# Mutating a minibinder against a Saliceae E2 ubiquitin-conjugating enzyme

The target is an E2 ubiquitin-conjugating enzyme from Saliceae, one of the proteins that carry activated ubiquitin on its way to other proteins.

Target sequence: MAASQASLLLQKQLRDLCKNPVDGFSAGLIDETNVFEWSVTIIGPPDTLYEGGFFNAIMSFPQNYPVSPPTVRFTSEVWHPNVYPDGKVCISILHPPGDDPNGYELATERWSPVHTVESIVLSIISMLSSPNDESPANVDAAKQWRENRDEFKKKVSRCVRKSQEMM

The binding site spans a stretch of beta sheet, its neighboring loops and parts of two helices. The binder is a helical protein of 80 residues that faces this site with its second and fourth helices and a loop.

Starting binder sequence: SEEAKRALREVARNRNAYSQKTHQILLYLLKKAARNLGIPFNVRPKDITSEEIVERLLRFVERASEEDAEFVLKLAEKLQ

A model of the two together, with the target as the first chain:
């Protein structure tokens, strides 16, 4: 049984995270026999609206990882402009590079094979701290963020409470 | 508060207390407790064991308001 490049890289990243845990999240395999599907828990960063939440997500890796990015889908309810209603995370580093050689997207950080599970999760933590409402995955959440911050805060607070109940 | 202490001791004795998820949740609780007491706390997850976290949380429960101790108890029961 020959291990793929993707499998070996993911096994190394899992070992590295076990040896050197990163504050604010945990990662492991959903099924120990399948390194391509990870269970991740992200703890809401301090001094954000998400503080104290225990948000679960699944990272699904393609067979050609790291050429193509993984997908990340929250299984906990997360009210956020950059999280689709079905939980899929929408941030630039998870988007495959475009066919745009004229350089307009050079300032846009897109997927690069140098990204790791750690860097992806840290980017998601940054997303929770700084919502981007200009190209939203959840239009309603983005509208609340812009126009009714109090209602946005109430929705997020409910998400935090639900995540604590479901730990 | 005796229920909180019992729950925390059970988490420490349970093999799940050493899972990465359990470790991170316990560390969050300790950081919250330290913040509430005004104590600086900069320990990284790799620099403290789950057992040490639980020992410190037990001391916090003895000093805490009933509301803070109840929050810790509620989360510890879910970690079992």
């Amino acid at each position: 049984m020959a291990a793929s490049q993707a499998s070996l890289l993911l096994q190394k990243q899992l070992r590295d995270l076990c040896k050197n845990p990163v504050d604010g999240f945990s990662a492991g395999l959903i099924d120990e026999t399948n390194v391509f599907e990870w269970s991740v828990t992200i703890i809401g960063p301090p001094d954000t609206l998400y503080e104290g939440g225990f948000f679960n997500a699944i990272m699904s890796f393609p067979q050609n990882y790291p050429v193509s990015p993984p997908t990340v889908r929250f299984t906990s309810e997360v009210w956020h402009p950059n999280v689709y209603p079905d939980g899929k995370v929408c941030i630039s580093i998870l988007h495959p590079p475009g066919d745009d050689p004229n350089g307009y997207e050079l300032a846009t950080e897109r997927w690069s094979p140098v990204h790791t599970v750690e860097s992806i999760v840290l980017s998601i933590i940054s997303m929770l701290s700084s919502p981007n409402d200009e190209s939203p995955a959840n239009v309603d959440a983005a509208k609340q963020w812009r126009e009714n911050r109090d209602e946005f805060k109430k929705k997020v607070s409910r998400c935090v409470r639900k995540s604590q109940e479901m730990m | 508060s005796e229920e909180a202490k019992r729950a925390l001791r059970e988490v420490a004795r349970n093999r799940n207390a050493y899972s990465q998820k359990t470790h991170q949740i316990l560390l969050y609780l300790l950081k919250k407790a330290a913040r509430n007491l005004g104590i600086p706390f900069n320990v990284r997850p790799k620099d403290i064991t789950s057992e040490e976290i639980v020992e410190r949380l037990l001391r916090f429960v003895e000093r805490a308001s009933e509301e803070d101790a109840e929050f810790v108890l509620k989360l510890a029961e879910k970690l079992q």

All structures and binding changes described here come from computer prediction, with none measured in the lab.

## The target's sheet and neighboring loop

Q: The binder's Ile25 rests against the target's Phe54 and Met167. What is the expected affinity change for the I25L design?

A: A large decrease from the starting design. The model finds no reliable placement for this binder. Leucine matches isoleucine in size and hydrophobicity, so the loss suggests that side-chain shape matters here.

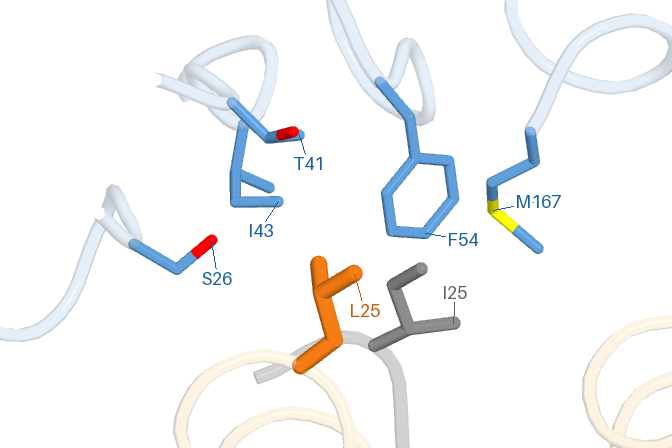
I25L is shown with the old side chain in gray, the new one in orange, and target residues including Ile43, Phe54 and Met167 in blue. Only one of the repeated predictions is pictured each time, with dashes for its possible hydrogen bonds; the text follows the consensus of the predictions, so the two can differ.

Q: The binder's Lys21 lies against Thr41 in the target's sheet. Does K21L undermine what the best design so far already does well?

A: Yes, predicted binding suffers. The complex is too uncertain to assign new contacts, but leucine may lack the reach of lysine's long side chain.

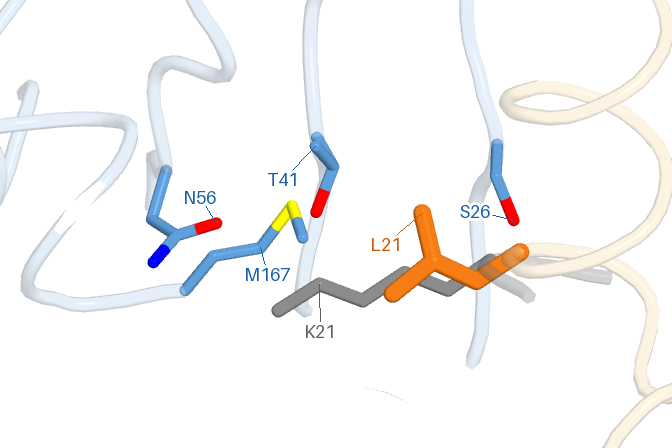
K21L is shown with the target's Ser26, Thr41, Asn56 and Met167.

Q: Would K21A, which trims that same lysine beside the target's Thr41 to a methyl group, strengthen the binder's grip?

A: No, it weakens the modelled grip. No dependable binding arrangement emerges, and alanine is probably too short to keep the contact with Thr41.

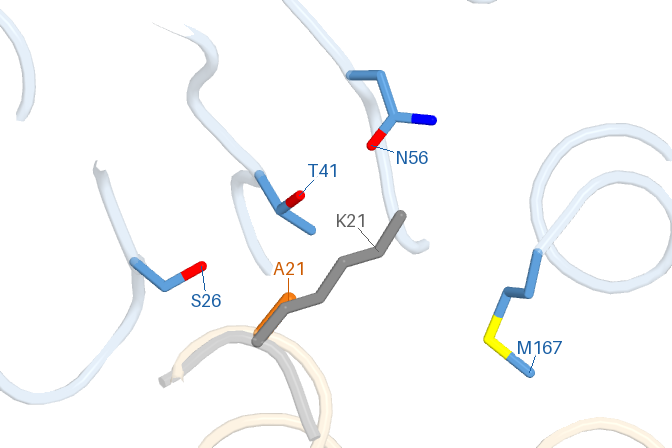
K21A appears beside the target's Ser26, Thr41, Asn56 and Met167.

Q: Lys46, in a binder loop, hydrogen bonds to the target's Asn20 and touches its Pro21. How is affinity expected to change with K46L?

A: It is expected to fall. The binder's position becomes uncertain. Leucine's side chain cannot form hydrogen bonds, so losing the link to Asn20 is a plausible cause.

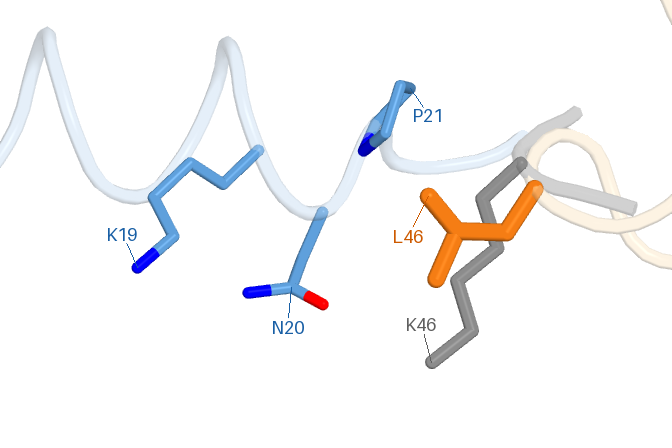
K46L is drawn with the target's Lys19, Asn20 and Pro21.

Q: Does I25F, which replaces the binder isoleucine touching the target's Phe54 and Met167, undermine the best design so far?

A: Yes, the prediction is far worse. The model cannot settle on a complex, perhaps because a broad, rigid ring does not fit the space that isoleucine occupies.

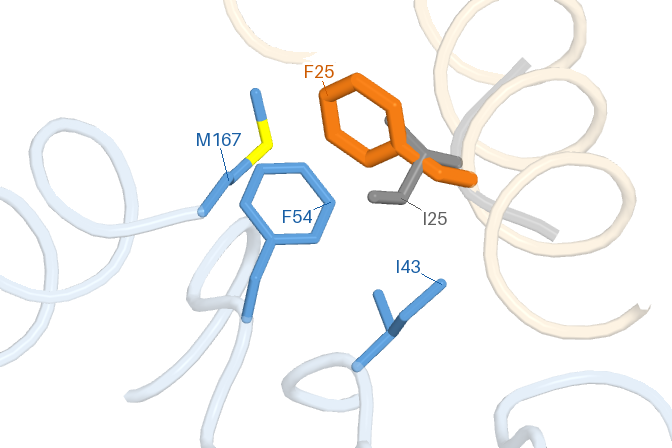
I25F is overlaid on the earlier design's pose, with the target's Ile43, Phe54 and Met167.

Q: The binder's Gln20 hydrogen bonds to the target's backbone at Leu17 and Ala27 and leans on its Ser26. Would Q20F strengthen the grip?

A: No, the predicted grip weakens. The new contacts cannot be read reliably. Glutamine's amide can both donate and accept hydrogen bonds, and phenylalanine probably offers nothing to replace them.

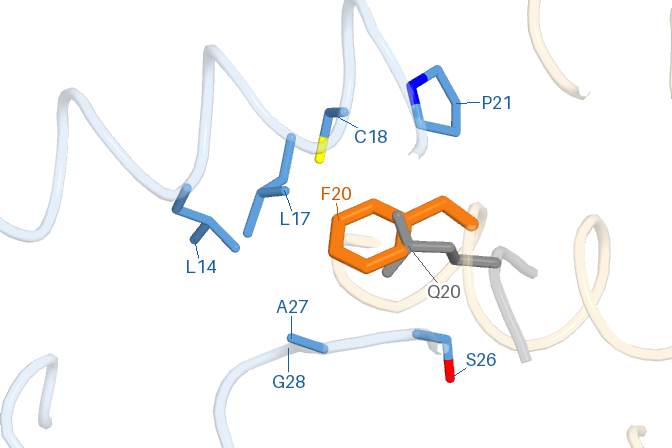
Q20F is shown among target residues including Leu17, Cys18, Ser26 and Ala27.

Q: What affinity change is expected from Q20W, which puts tryptophan where the binder's glutamine bridges the target backbone at Leu17 and Ala27?

A: A predicted decrease, with no well-defined complex. Tryptophan has a hydrogen bond donor, but its bulky rings are unlikely to present it where the amide sat.

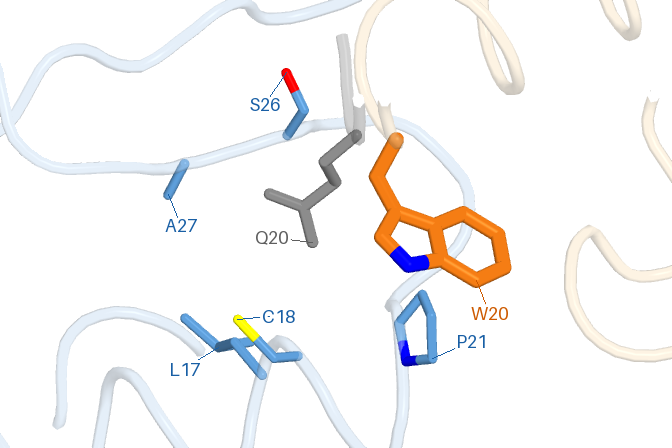
Q20W appears with the target's Leu17, Cys18, Pro21, Ser26 and Ala27.

Q: Does Q20Y, a tyrosine in place of the same backbone-bonding glutamine, undercut the best design so far?

A: Yes, computed binding is weaker, and the docking is again uncertain. Three aromatic residues have now fallen short here, which suggests that this stretch of target backbone prefers a slim polar partner.

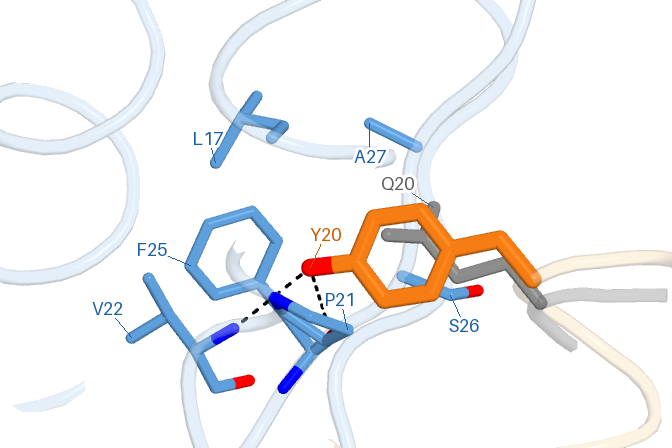
Q20Y is drawn near target residues including Leu17, Phe25, Ser26 and Ala27.

Q: Would K21N, which exchanges the binder lysine on the target's Thr41 for asparagine, tighten the binder's hold?

A: No, the modelled hold is much weaker, and no placement is convincing. Short reach may again contribute, though it does not explain why asparagine fares worse than alanine.

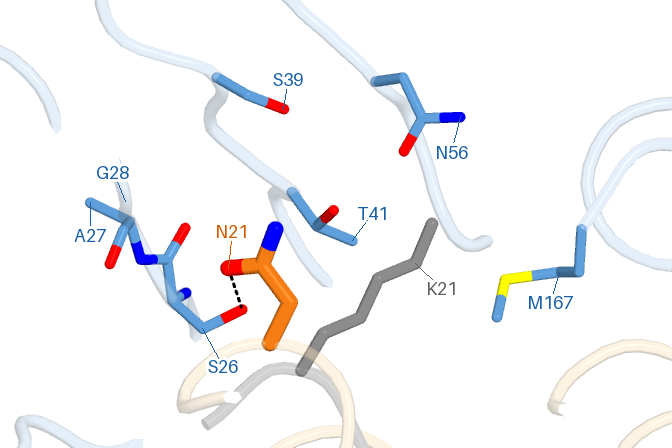
K21N is shown with target residues including Ser26, Ser39, Thr41 and Asn56.

Q: The binder's Pro45 sits against Pro21 and Asp23 in a target loop. What is the expected affinity change for P45N?

A: A decrease, so the starting sequence remains the best design so far. The model gives no trustworthy contacts. Proline restricts backbone motion, and asparagine may loosen the binder's loop while also giving up the ring's packing surface.

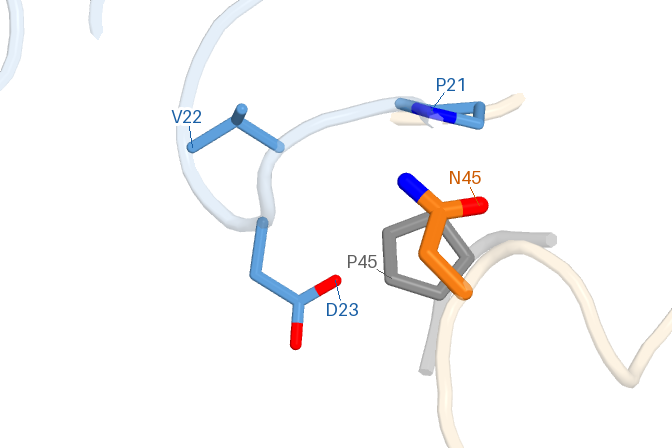
P45N appears opposite the target's Pro21, Val22 and Asp23.

## The target's Phe54 patch and the loops around it

Q: Leu75, on the binder's fourth helix, touches the target's Phe54 and Met167. Does L75I undermine what the best design so far does well?

A: No, it builds on it with a large predicted gain, and L75I is carried forward. Ile75 keeps both contacts and adds the target's Gln164, while the binder's Lys46 stops touching the target's Pro21. Branching closer to the backbone may fit this largely hydrophobic patch more snugly.

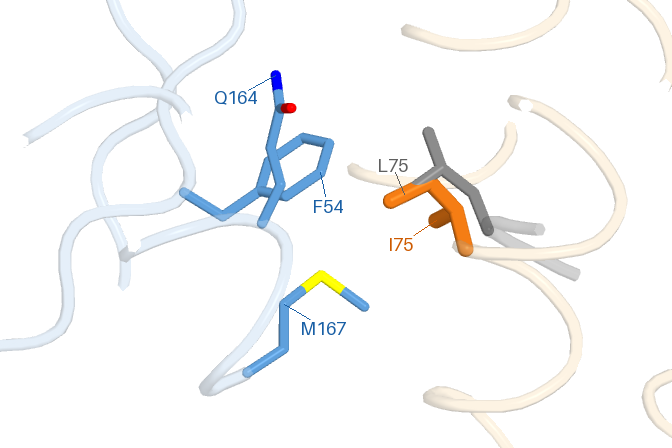
L75I is shown with the target's Phe54, Gln164 and Met167.

Q: In the L75I design, the binder's Arg35 forms a salt bridge with the target's Glu51. Would R35P strengthen the grip?

A: No, it greatly weakens the predicted grip. Pro35 makes no lasting contact with the target. The mutation removes a charge pair and may also distort the second helix, since proline lacks a backbone amide hydrogen. This design cannot separate the two effects.

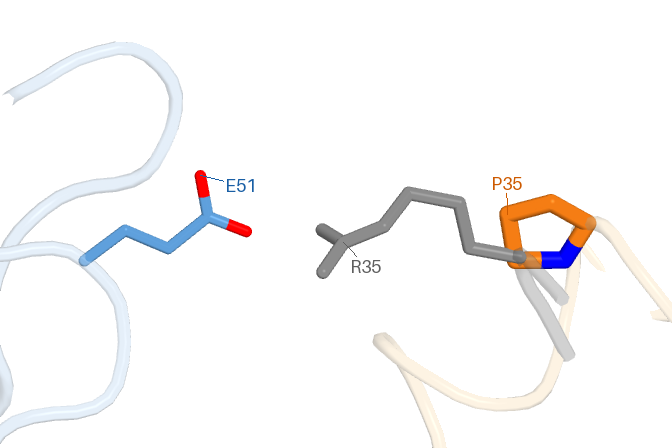
R35P is drawn with the target's Glu51.

Q: The binder's Gln24 hydrogen bonds to the target's backbone at Val22, Gly24 and Phe25, and also presses against the latter two. What affinity change is expected for Q24M?

A: A predicted increase, and Q24M joins L75I in the best design so far. Met24 lies against the target's Asp23 and Ser26, and the binder's Tyr28 gains a hydrogen bond to the backbone of the target's Gly52. Flexible methionine may let the helix settle in a way that outweighs the lost hydrogen bonds, and it costs less than an amide to remove from water.

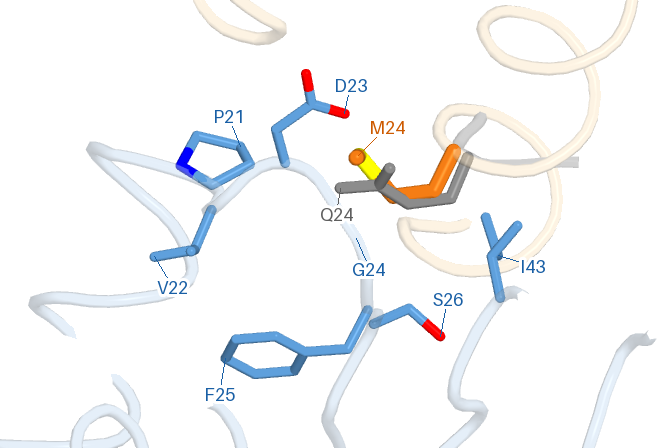
Q24M appears among target residues including Val22, Asp23, Gly24, Phe25 and Ser26.

Q: The binder's Ile25 still meets the target's Phe54 and Met167. Does I25W undermine the L75I/Q24M design?

A: Yes, predicted binding drops sharply, and the binder has no clear position. With leucine, phenylalanine and tryptophan all far behind, this spot appears to need isoleucine's particular shape as well as its hydrophobicity.

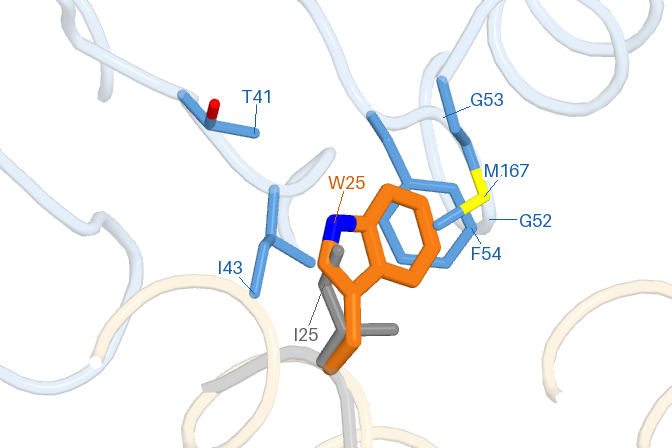
I25W is overlaid on the earlier design's pose, with target residues including Thr41, Ile43, Phe54 and Met167.

## In and around the binder's second helix

Q: The binder's Ala33 has no consistent contact with the target. Would A33L strengthen the grip?

A: Yes, it strengthens predicted binding, making L75I/Q24M/A33L the best design so far. Leu33 does not engage the target either, but the binder's Phe71 now reaches the target's Phe54. The effect is probably indirect, perhaps through packing within the binder that adjusts how its helices sit.

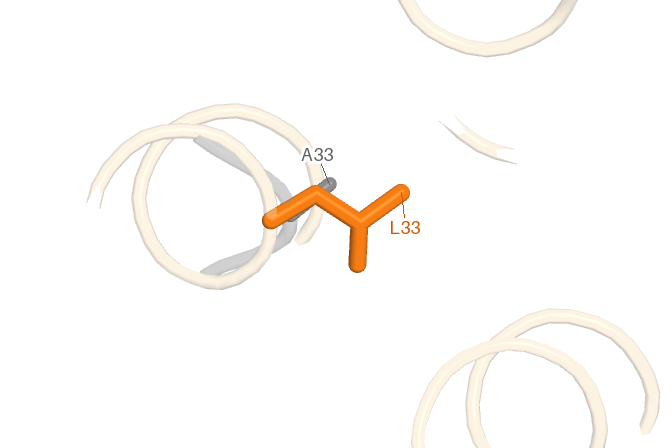
A33L is shown with no target residue near enough to draw.

Q: Asn14 lies in a binder loop and has no regular partner on the target. What is the expected affinity change for N14S?

A: None to speak of, and the mutation is not kept. Ser14 also makes no sustained contact, so exchanging these small polar residues probably leaves the interface alone.

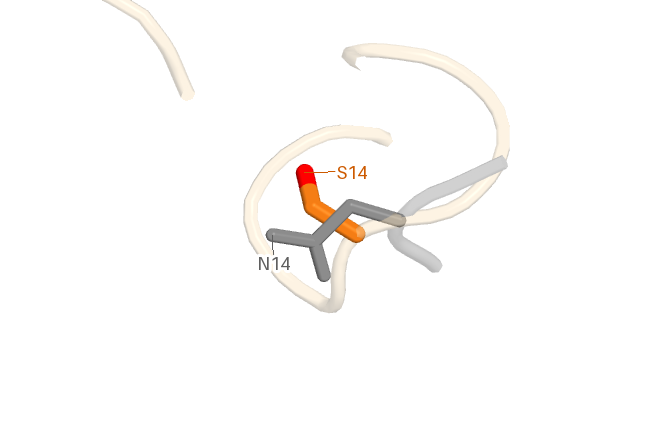
N14S appears with no target residue within drawing range.

Q: The binder's Lys31 forms a salt bridge with the target's Asp23. Does K31Y undermine what the best design so far does well?

A: Yes, by a wide margin in the prediction. Tyr31 touches the target's Pro46 instead. The binder also loses the hydrogen bond from Tyr28 to the target's Gly52 and the contact from Phe71 to the target's Phe54. The salt bridge may therefore help hold the wider interface in register.

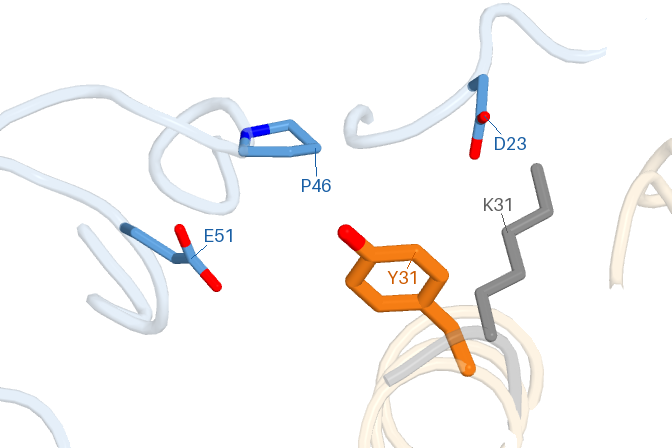
K31Y is drawn with the target's Asp23, Pro46 and Glu51.

Q: The binder's Lys21 now hydrogen bonds to the target's Asn56 as well as touching its Thr41. Would K21Y strengthen the grip?

A: No, predicted binding stays roughly where it was, and lysine is retained. Tyr21 touches the target's Thr41 and Met167, and its backbone hydrogen bonds to the target's Ser26. The bond to Asn56 is gone, as is the contact between the binder's Leu79 and Met167, so gains and losses may cancel. Tyrosine seems to have the reach that the shorter replacements lacked, although those were made in the starting design.

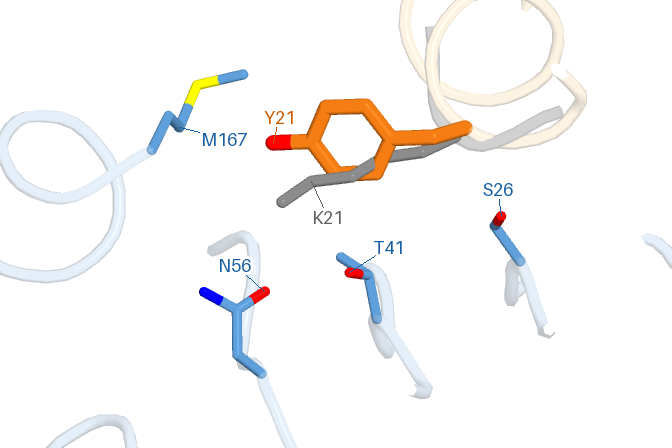
K21Y is shown with the target's Ser26, Thr41, Asn56 and Met167.

## The whole interface

The best design overall is Q24M/A33L/L75I. It is predicted to bind far better than the start, and its interface is modelled with confidence.

Final binder sequence: SEEAKRALREVARNRNAYSQKTHMILLYLLKKLARNLGIPFNVRPKDITSEEIVERLLRFVERASEEDAEFVLKIAEKLQ

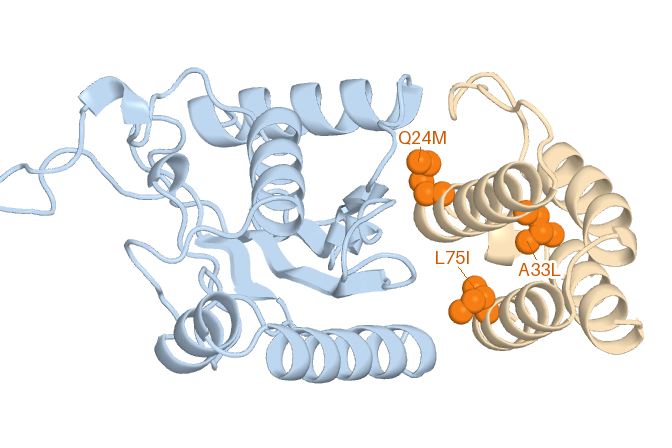
The final complex is shown with the target in pale blue, the binder in pale orange, and the side chains changed by Q24M/A33L/L75I as orange spheres.

The predictions favor a closely fitted hydrophobic center on the target's Phe54 and Met167, with isoleucine preferred over leucine at both binder positions 25 and 75. The binder's Tyr28, Phe71 and Leu79 add to this packing, and its Lys74 and Lys78 pair with the target's Glu165, though none of these is tested by mutation.

Around that center, the predictions favor specific polar partners on the binder: Gln20 for the target's backbone, Lys46 for its Asn20, Lys31 for its Asp23, and Arg35 for its Asp47 and Glu51. They also favor a long side chain such as lysine or tyrosine at binder position 21, methionine over glutamine at 24, and proline at 45. Leucine at 33 appears to help from outside the contact surface.

The changes the predictions argue against are aromatic rings at binder positions 20 and 25, shorter side chains at 21, tyrosine at 31, proline at 35, asparagine at 45 and leucine at 46. A hydrophobic replacement seems to help only where its shape fits and it makes up for any polar contact it removes.